# Side-chain changes in a minibinder against ribosomal protein uL24

The target, large ribosomal subunit protein uL24 from an unclassified member of the Acidobacteriota: MPRRINIRKNDQVYVISGKDRGKTGRVMLVLPREEKVLVEGVNMVKKAVKSNPQKNVKGGLVESERPLHISNVAIVCPETNAPSRVRRKTLQDGSRVRVAAKSGATLDKV

The starting binder, 75 residues long: GEDEDGEYTEADLKREVELAKDNSEEAFEMMEKNPERKKFFIEMLHIYKKLYKMYGSEKAKKLYEENKARLAAAQ

This is the structural model for those sequences.
Amino acid sequence: MPRRINIRKNDQVYVISGKDRGKTGRVMLVLPREEKVLVEGVNMVKKAVKSNPQKNVKGGLVESERPLHISNVAIVCPETNAPSRVRRKTLQDGSRVRVAAKSGATLDKV
Amino acid sequence: GEDEDGEYTEADLKREVELAKDNSEEAFEMMEKNPERKKFFIEMLHIYKKLYKMYGSEKAKKLYEENKARLAAAQ
């Protein structure tokens, strides 16, 4: 079974390791089965795009994001702007929200 | 990190369904722009199917059927 993933679309994440270590970006897409995310502007690869004169598409090399494994990123706390672990917090009504572990900042919009 | 509570709750399931819904819309847009990214949308269909088959989410079942038809219509 894949682990429960604490990263969601639109989270700001910091790249912990690999060639893009130190970069930050917004999560564009979460791939739960592979435990990967697409991060805007991170893990870019060049891909040849076929010419399509009918659609006025000029062929050439186009950059696009390749998925990153979630173990290589950390959520950036919106209050501290620093990487943080994610905790869950039970509110008084019994609902649960994600919070940054160190600051307690809420990561979920209510 | 620390385990949330070690228990998979109905709120967790609802959240996972909403995440899958949001992801599938993004994946569909990616596929429209680049057909090679169709696999990302198909991944979302697998997630919907898992959520209804394993966890009993009727919302995920509805989303699976809707998005499966949506994919067929886009082909």

The site centred on a nonpolar patch formed by target strand residues M28, L29, L31 and L38 and loop residues P32 and P67. Charged target residues, including K9, R33 and E65, surrounded it. The binder faced this surface with its first two helices and the loop between them. All structures and binding effects here were computed, and none is an experimental finding.

## Helix 1 and the connecting loop

The first mutant was E26W/M44L. Binder E26 had rested against target K9 and L29, forming a salt bridge with K9, while binder M44 only grazed target V30, L31 and P32. Given these changes, the mutant was expected to bind far less well than the starting design. It had no reliable pose. Replacing a charge pair with a bulky ring may have hurt, but the two changes could not be separated.

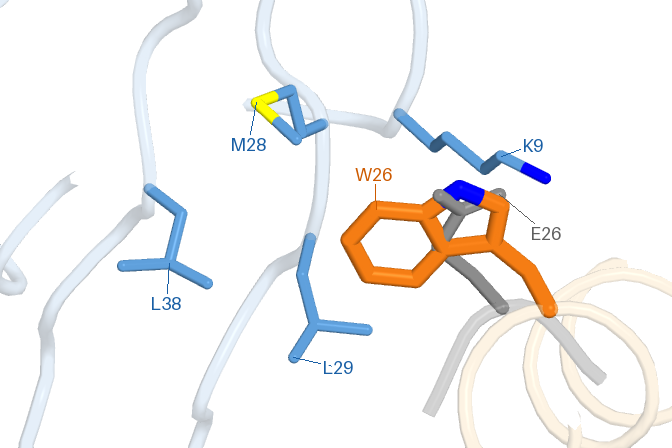
E26W laid onto the earlier pose, with the old side chain gray, the new one orange, and target K9, M28, L29 and L38 blue. Throughout, dashed lines are the polar contacts of just the one model drawn; the text follows the consensus of the predictions, so the two can differ.

R37N changed a binder loop arginine that had a salt bridge with target E65 and a hydrogen bond to its backbone. The change was predicted to weaken binding. No dependable placement emerged, but asparagine, shorter and neutral, probably could not replace those links.

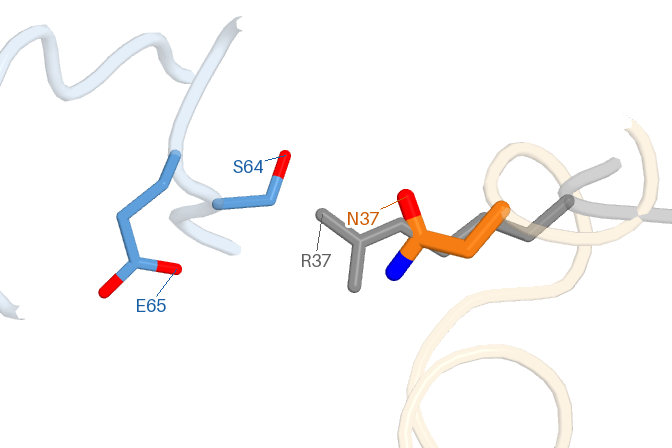
Binder change R37N beside target S64 and E65.

M30V altered a helix 1 residue that lay across target M28, L29 and L38. The modelled complex bound less tightly than the start. Its geometry was uncertain, though valine plausibly lacked methionine's reach across the patch.

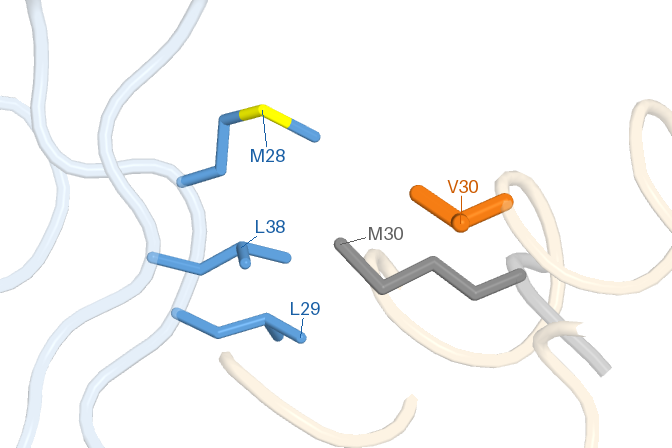
Binder change M30V with target M28, L29 and L38.

Next came N23Y/M54W. Binder N23 had touched target L29 and V30 and hydrogen-bonded to the V30 backbone, whereas binder M54 had no lasting target contact. With both changes in place, the binder was predicted to underperform the start badly. No credible pose resulted. Tyrosine may have disrupted the backbone bond, although the tryptophan could also have contributed.

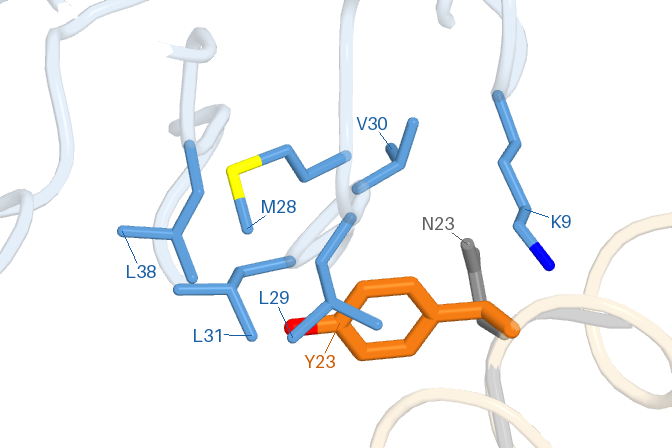
N23Y overlaid on the earlier pose, near target L29, V30 and their neighbours.

E16D shortened a helix 1 side chain that made no consistent contact with the target. This mutant was expected to surpass the start in binding, and it became the working design. D16 made no steady contact either, and binder D5 lost its packing and salt bridge with target R96. The contacts did not explain the gain.

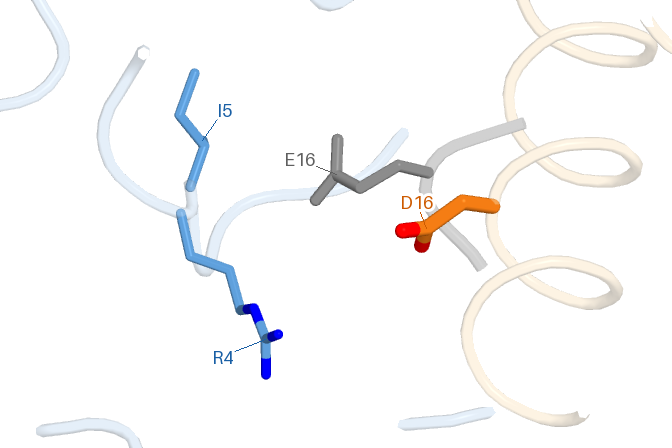
Binder change E16D with target R4 and I5.

## The central patch and flanking loops

F40V changed the helix 2 residue whose ring sat against target L29, L31, L38 and P67. It sharply weakened predicted binding relative to the working design. The binder could not be placed reliably, and a small branched side chain likely left much of the nonpolar patch uncovered.

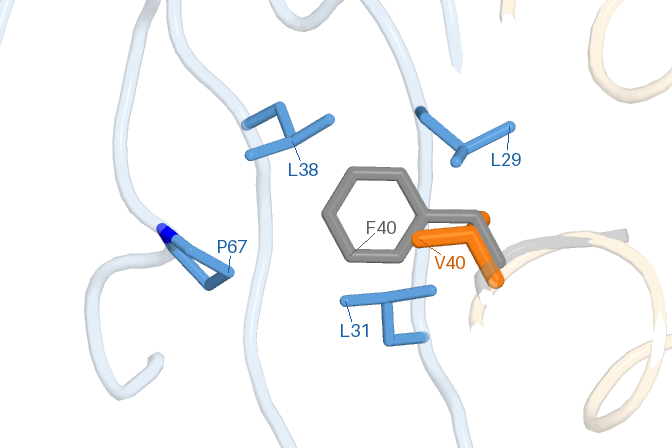
F40V laid onto the earlier pose among target L29, L31, L38 and P67.

T9Y fell in the binder's N-terminal loop, where threonine had no regular target partner. The computed complex was far weaker than that of the working design. It lacked a trustworthy pose, and the contacts offered no explanation.

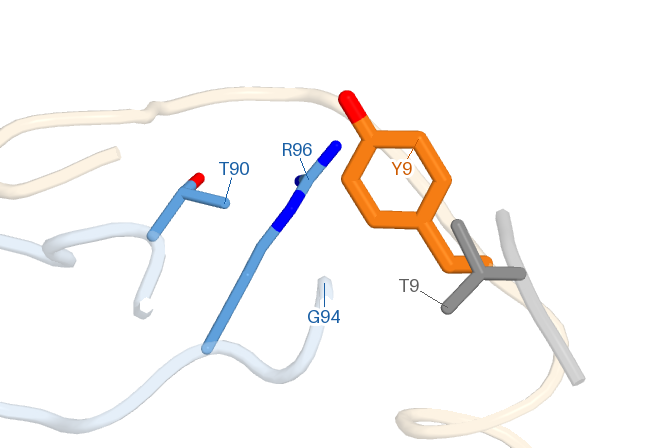
T9Y overlaid on the earlier pose, with target T90, G94 and R96.

N34R replaced a binder loop residue that had just brushed target V62 and S64. With arginine there, the binder was predicted to trail the working design by a wide margin. Its placement was unresolved. So little contact was at stake that an effect on loop shape seemed possible, since asparagine often suits turns.

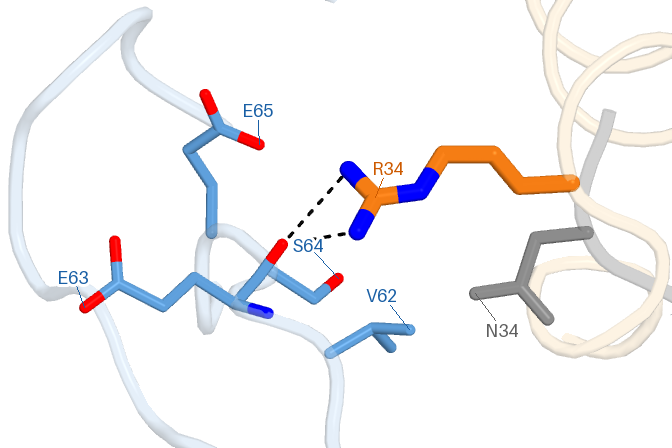
Binder change N34R alongside target V62, E63, S64 and E65.

In E4Y/F40M, the binder residues replaced were E4, which had a backbone hydrogen bond to target R96, and F40, on the central patch. Given this pair, binding was expected to fall far short of the working design. No firm pose was found. The result fitted a need for the ring at position 40, though E4Y might have shared the blame.

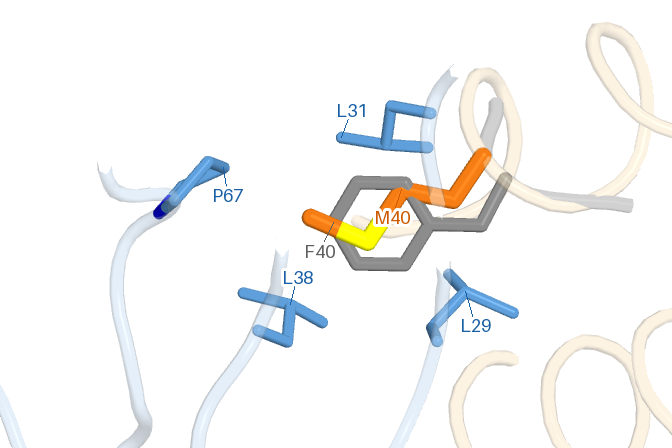
Binder change F40M with target L29, L31, L38 and P67.

E7L changed a binder loop residue that only skimmed target R96. It reduced predicted binding. The pose was uncertain, so the cause was too, but removing a negative charge near this arginine may have cost some long-range attraction.

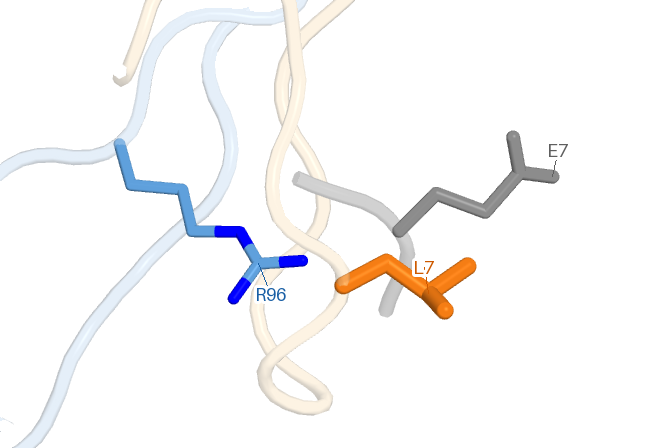
E7L laid onto the earlier pose near target R96.

## The charged rim

E26T returned to the binder glutamate that touched target L29 and paired with target K9. The modelled complex bound more tightly than the working design, and E26T was carried forward with E16D. T26 still lay against both residues and now hydrogen-bonded to K9. Binder D22 also gained a backbone hydrogen bond to target K9, and binder Y8 reached target M1. A compact polar residue may have let the helix settle better, consistent with the poor showing of the tryptophan-containing pair.

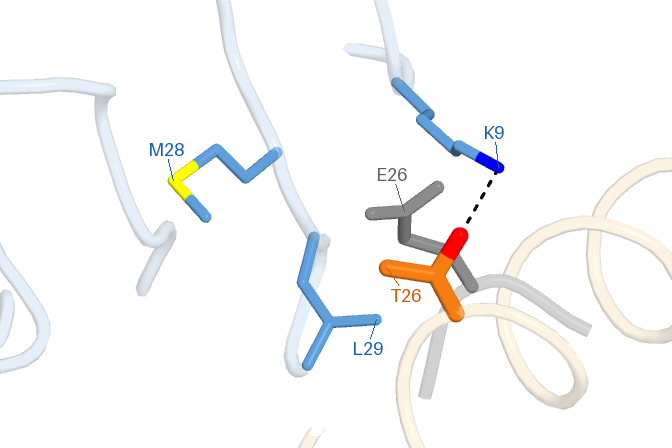
Binder change E26T with target K9, M28 and L29.

E43Y altered a helix 2 glutamate that contacted target L31, P32 and R33, hydrogen-bonded to the R33 backbone, and sat near the like charge of target E34. With tyrosine in place, predicted binding lagged far behind the working design. There was no reliable pose. Any relief from repulsion was perhaps outweighed by the ring's bulk or the loss of the hydrogen bond.

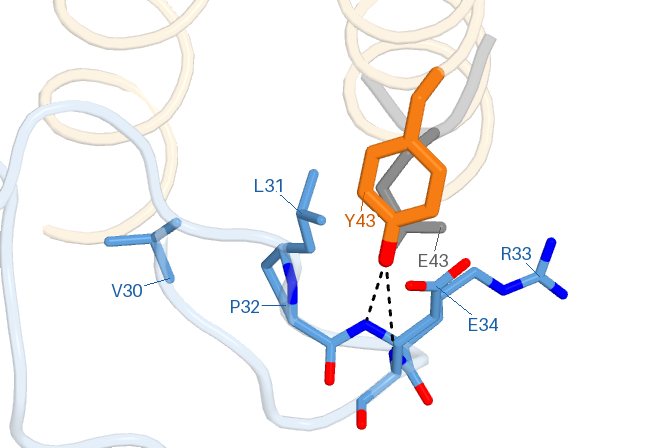
Binder change E43Y beside target residues V30 through E34.

R37N was then tried on the updated working design, where binder R37 still held target E65 by side chain and backbone. The mutant was expected to fall short in binding. This time a pose was available, and N37 had no stable target contact. Binder M30 lost target M28, while binder E43 gained a salt bridge with target R33 but lost its hold on target L31 and the R33 backbone. This suggested that the arginine helped seat both helices.

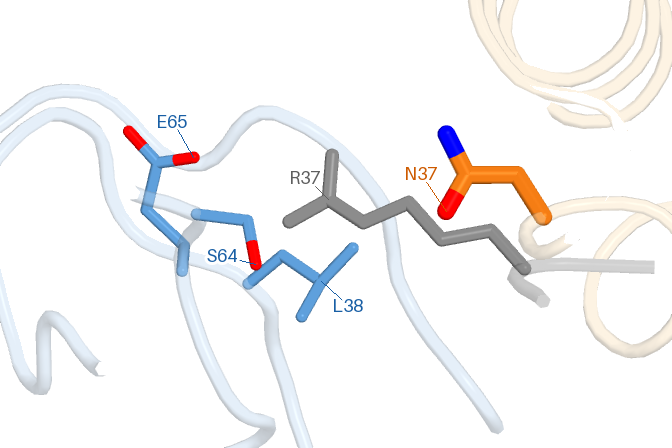
Binder change R37N with target L38, S64 and E65.

E32I/R37L replaced that same arginine along with binder E32, a helix 1 residue without a steady target partner. Together the changes greatly weakened computed binding. No convincing pose remained. Leucine could form neither polar link to target E65, a likely cost, although the share due to E32I was unknown.

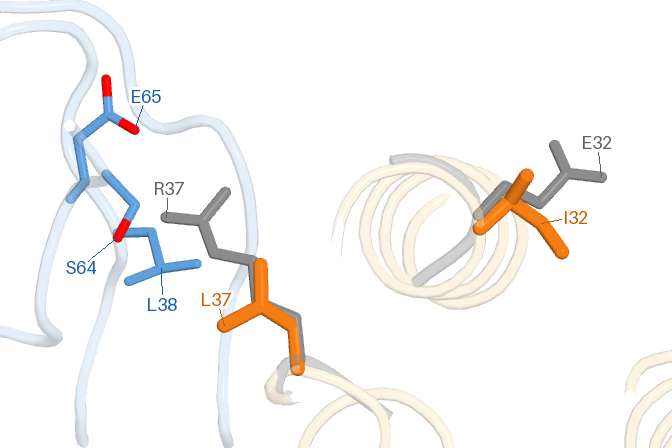
Binder changes R37L and E32I with target L38, S64 and E65.

## Helix 2 and the target's P32 loop

I47V trimmed a binder side chain that rested on target P32. The complex was predicted to be tighter than that of the working design, so I47V joined E16D and E26T. V47 kept the P32 contact, while binder Y8 lost target M1. Valine appeared large enough here, but the contacts did not show why it did better.

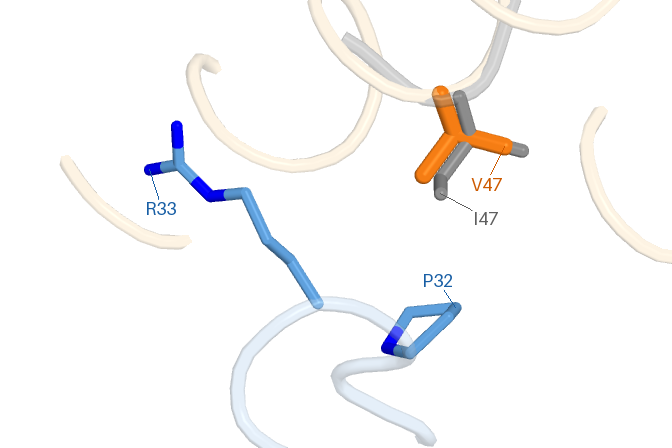
Binder change I47V next to target P32 and R33.

R37N/E43L changed the binder residues that hydrogen-bonded to the target backbone at E65 and R33, respectively. With both in place, the binder was expected to bind far more weakly than the working design. It could not be positioned with confidence. R37N alone had cost less in earlier backgrounds, hinting that E43L added to the damage.

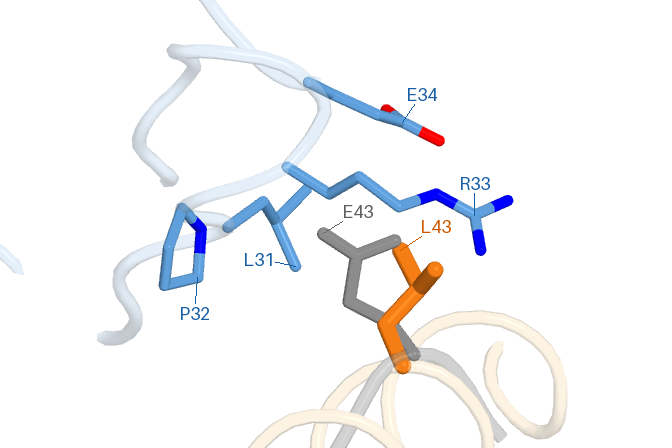
Binder change E43L with target L31, P32, R33 and E34.

M44F/K50L changed two helix 2 residues: M44, at the fringe of target V30, L31 and P32, and K50, which by then had no persistent target contact. Given this pair, the mutant was expected to outbind the working design, and both changes were kept. F44 settled against target L29, L31 and P32, and L50 against target M1. Binder V47 gained contact with target R33, while binder R15 came near the like charge of target R88. Binder E43 lost its packing on target L31 and P32 and its bond to the R33 backbone. Broader nonpolar coverage probably outweighed these costs, though neither change could be credited alone.

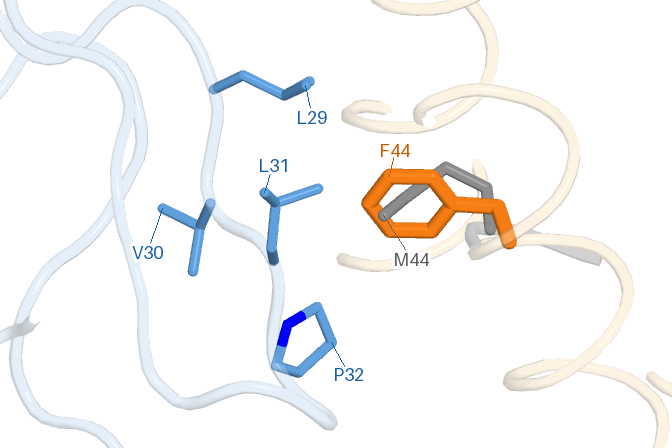
Binder change M44F with target L29, V30, L31 and P32.

## The whole interface

The best design carried E16D/E26T/M44F/I47V/K50L. It had a confidently modelled interface and was predicted to bind far better than the start.

Its sequence: GEDEDGEYTEADLKRDVELAKDNSETAFEMMEKNPERKKFFIEFLHVYKLLYKMYGSEKAKKLYEENKARLAAAQ

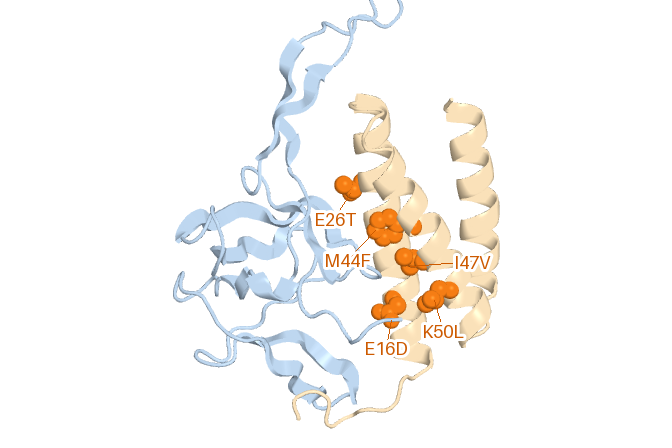
The final complex, with the target pale blue, the binder pale orange, and side chains that differ from the start as orange spheres.

The predictions favored a broad nonpolar face over target L29, L31 and L38, with a long side chain at binder M30 and an aromatic ring at F40. Binder F44 and L50, introduced together, extended that face toward target P32 and M1, and valine sufficed at position 47. Around it they favored specific polar partners: binder N23 for the target V30 backbone, a compact T26 and acidic D22 for target K9, and the long, positive R37 for target E65.

The clearest things to avoid were shrinking binder M30 or F40, replacing R37, and putting tyrosine at position 43. Large aromatics at positions 23 and 26 were suspect too, though tested only in pairs. Binder loop residues E7, T9 and N34 also tolerated their replacements poorly, so scant contact with this target did not make a position safe to change.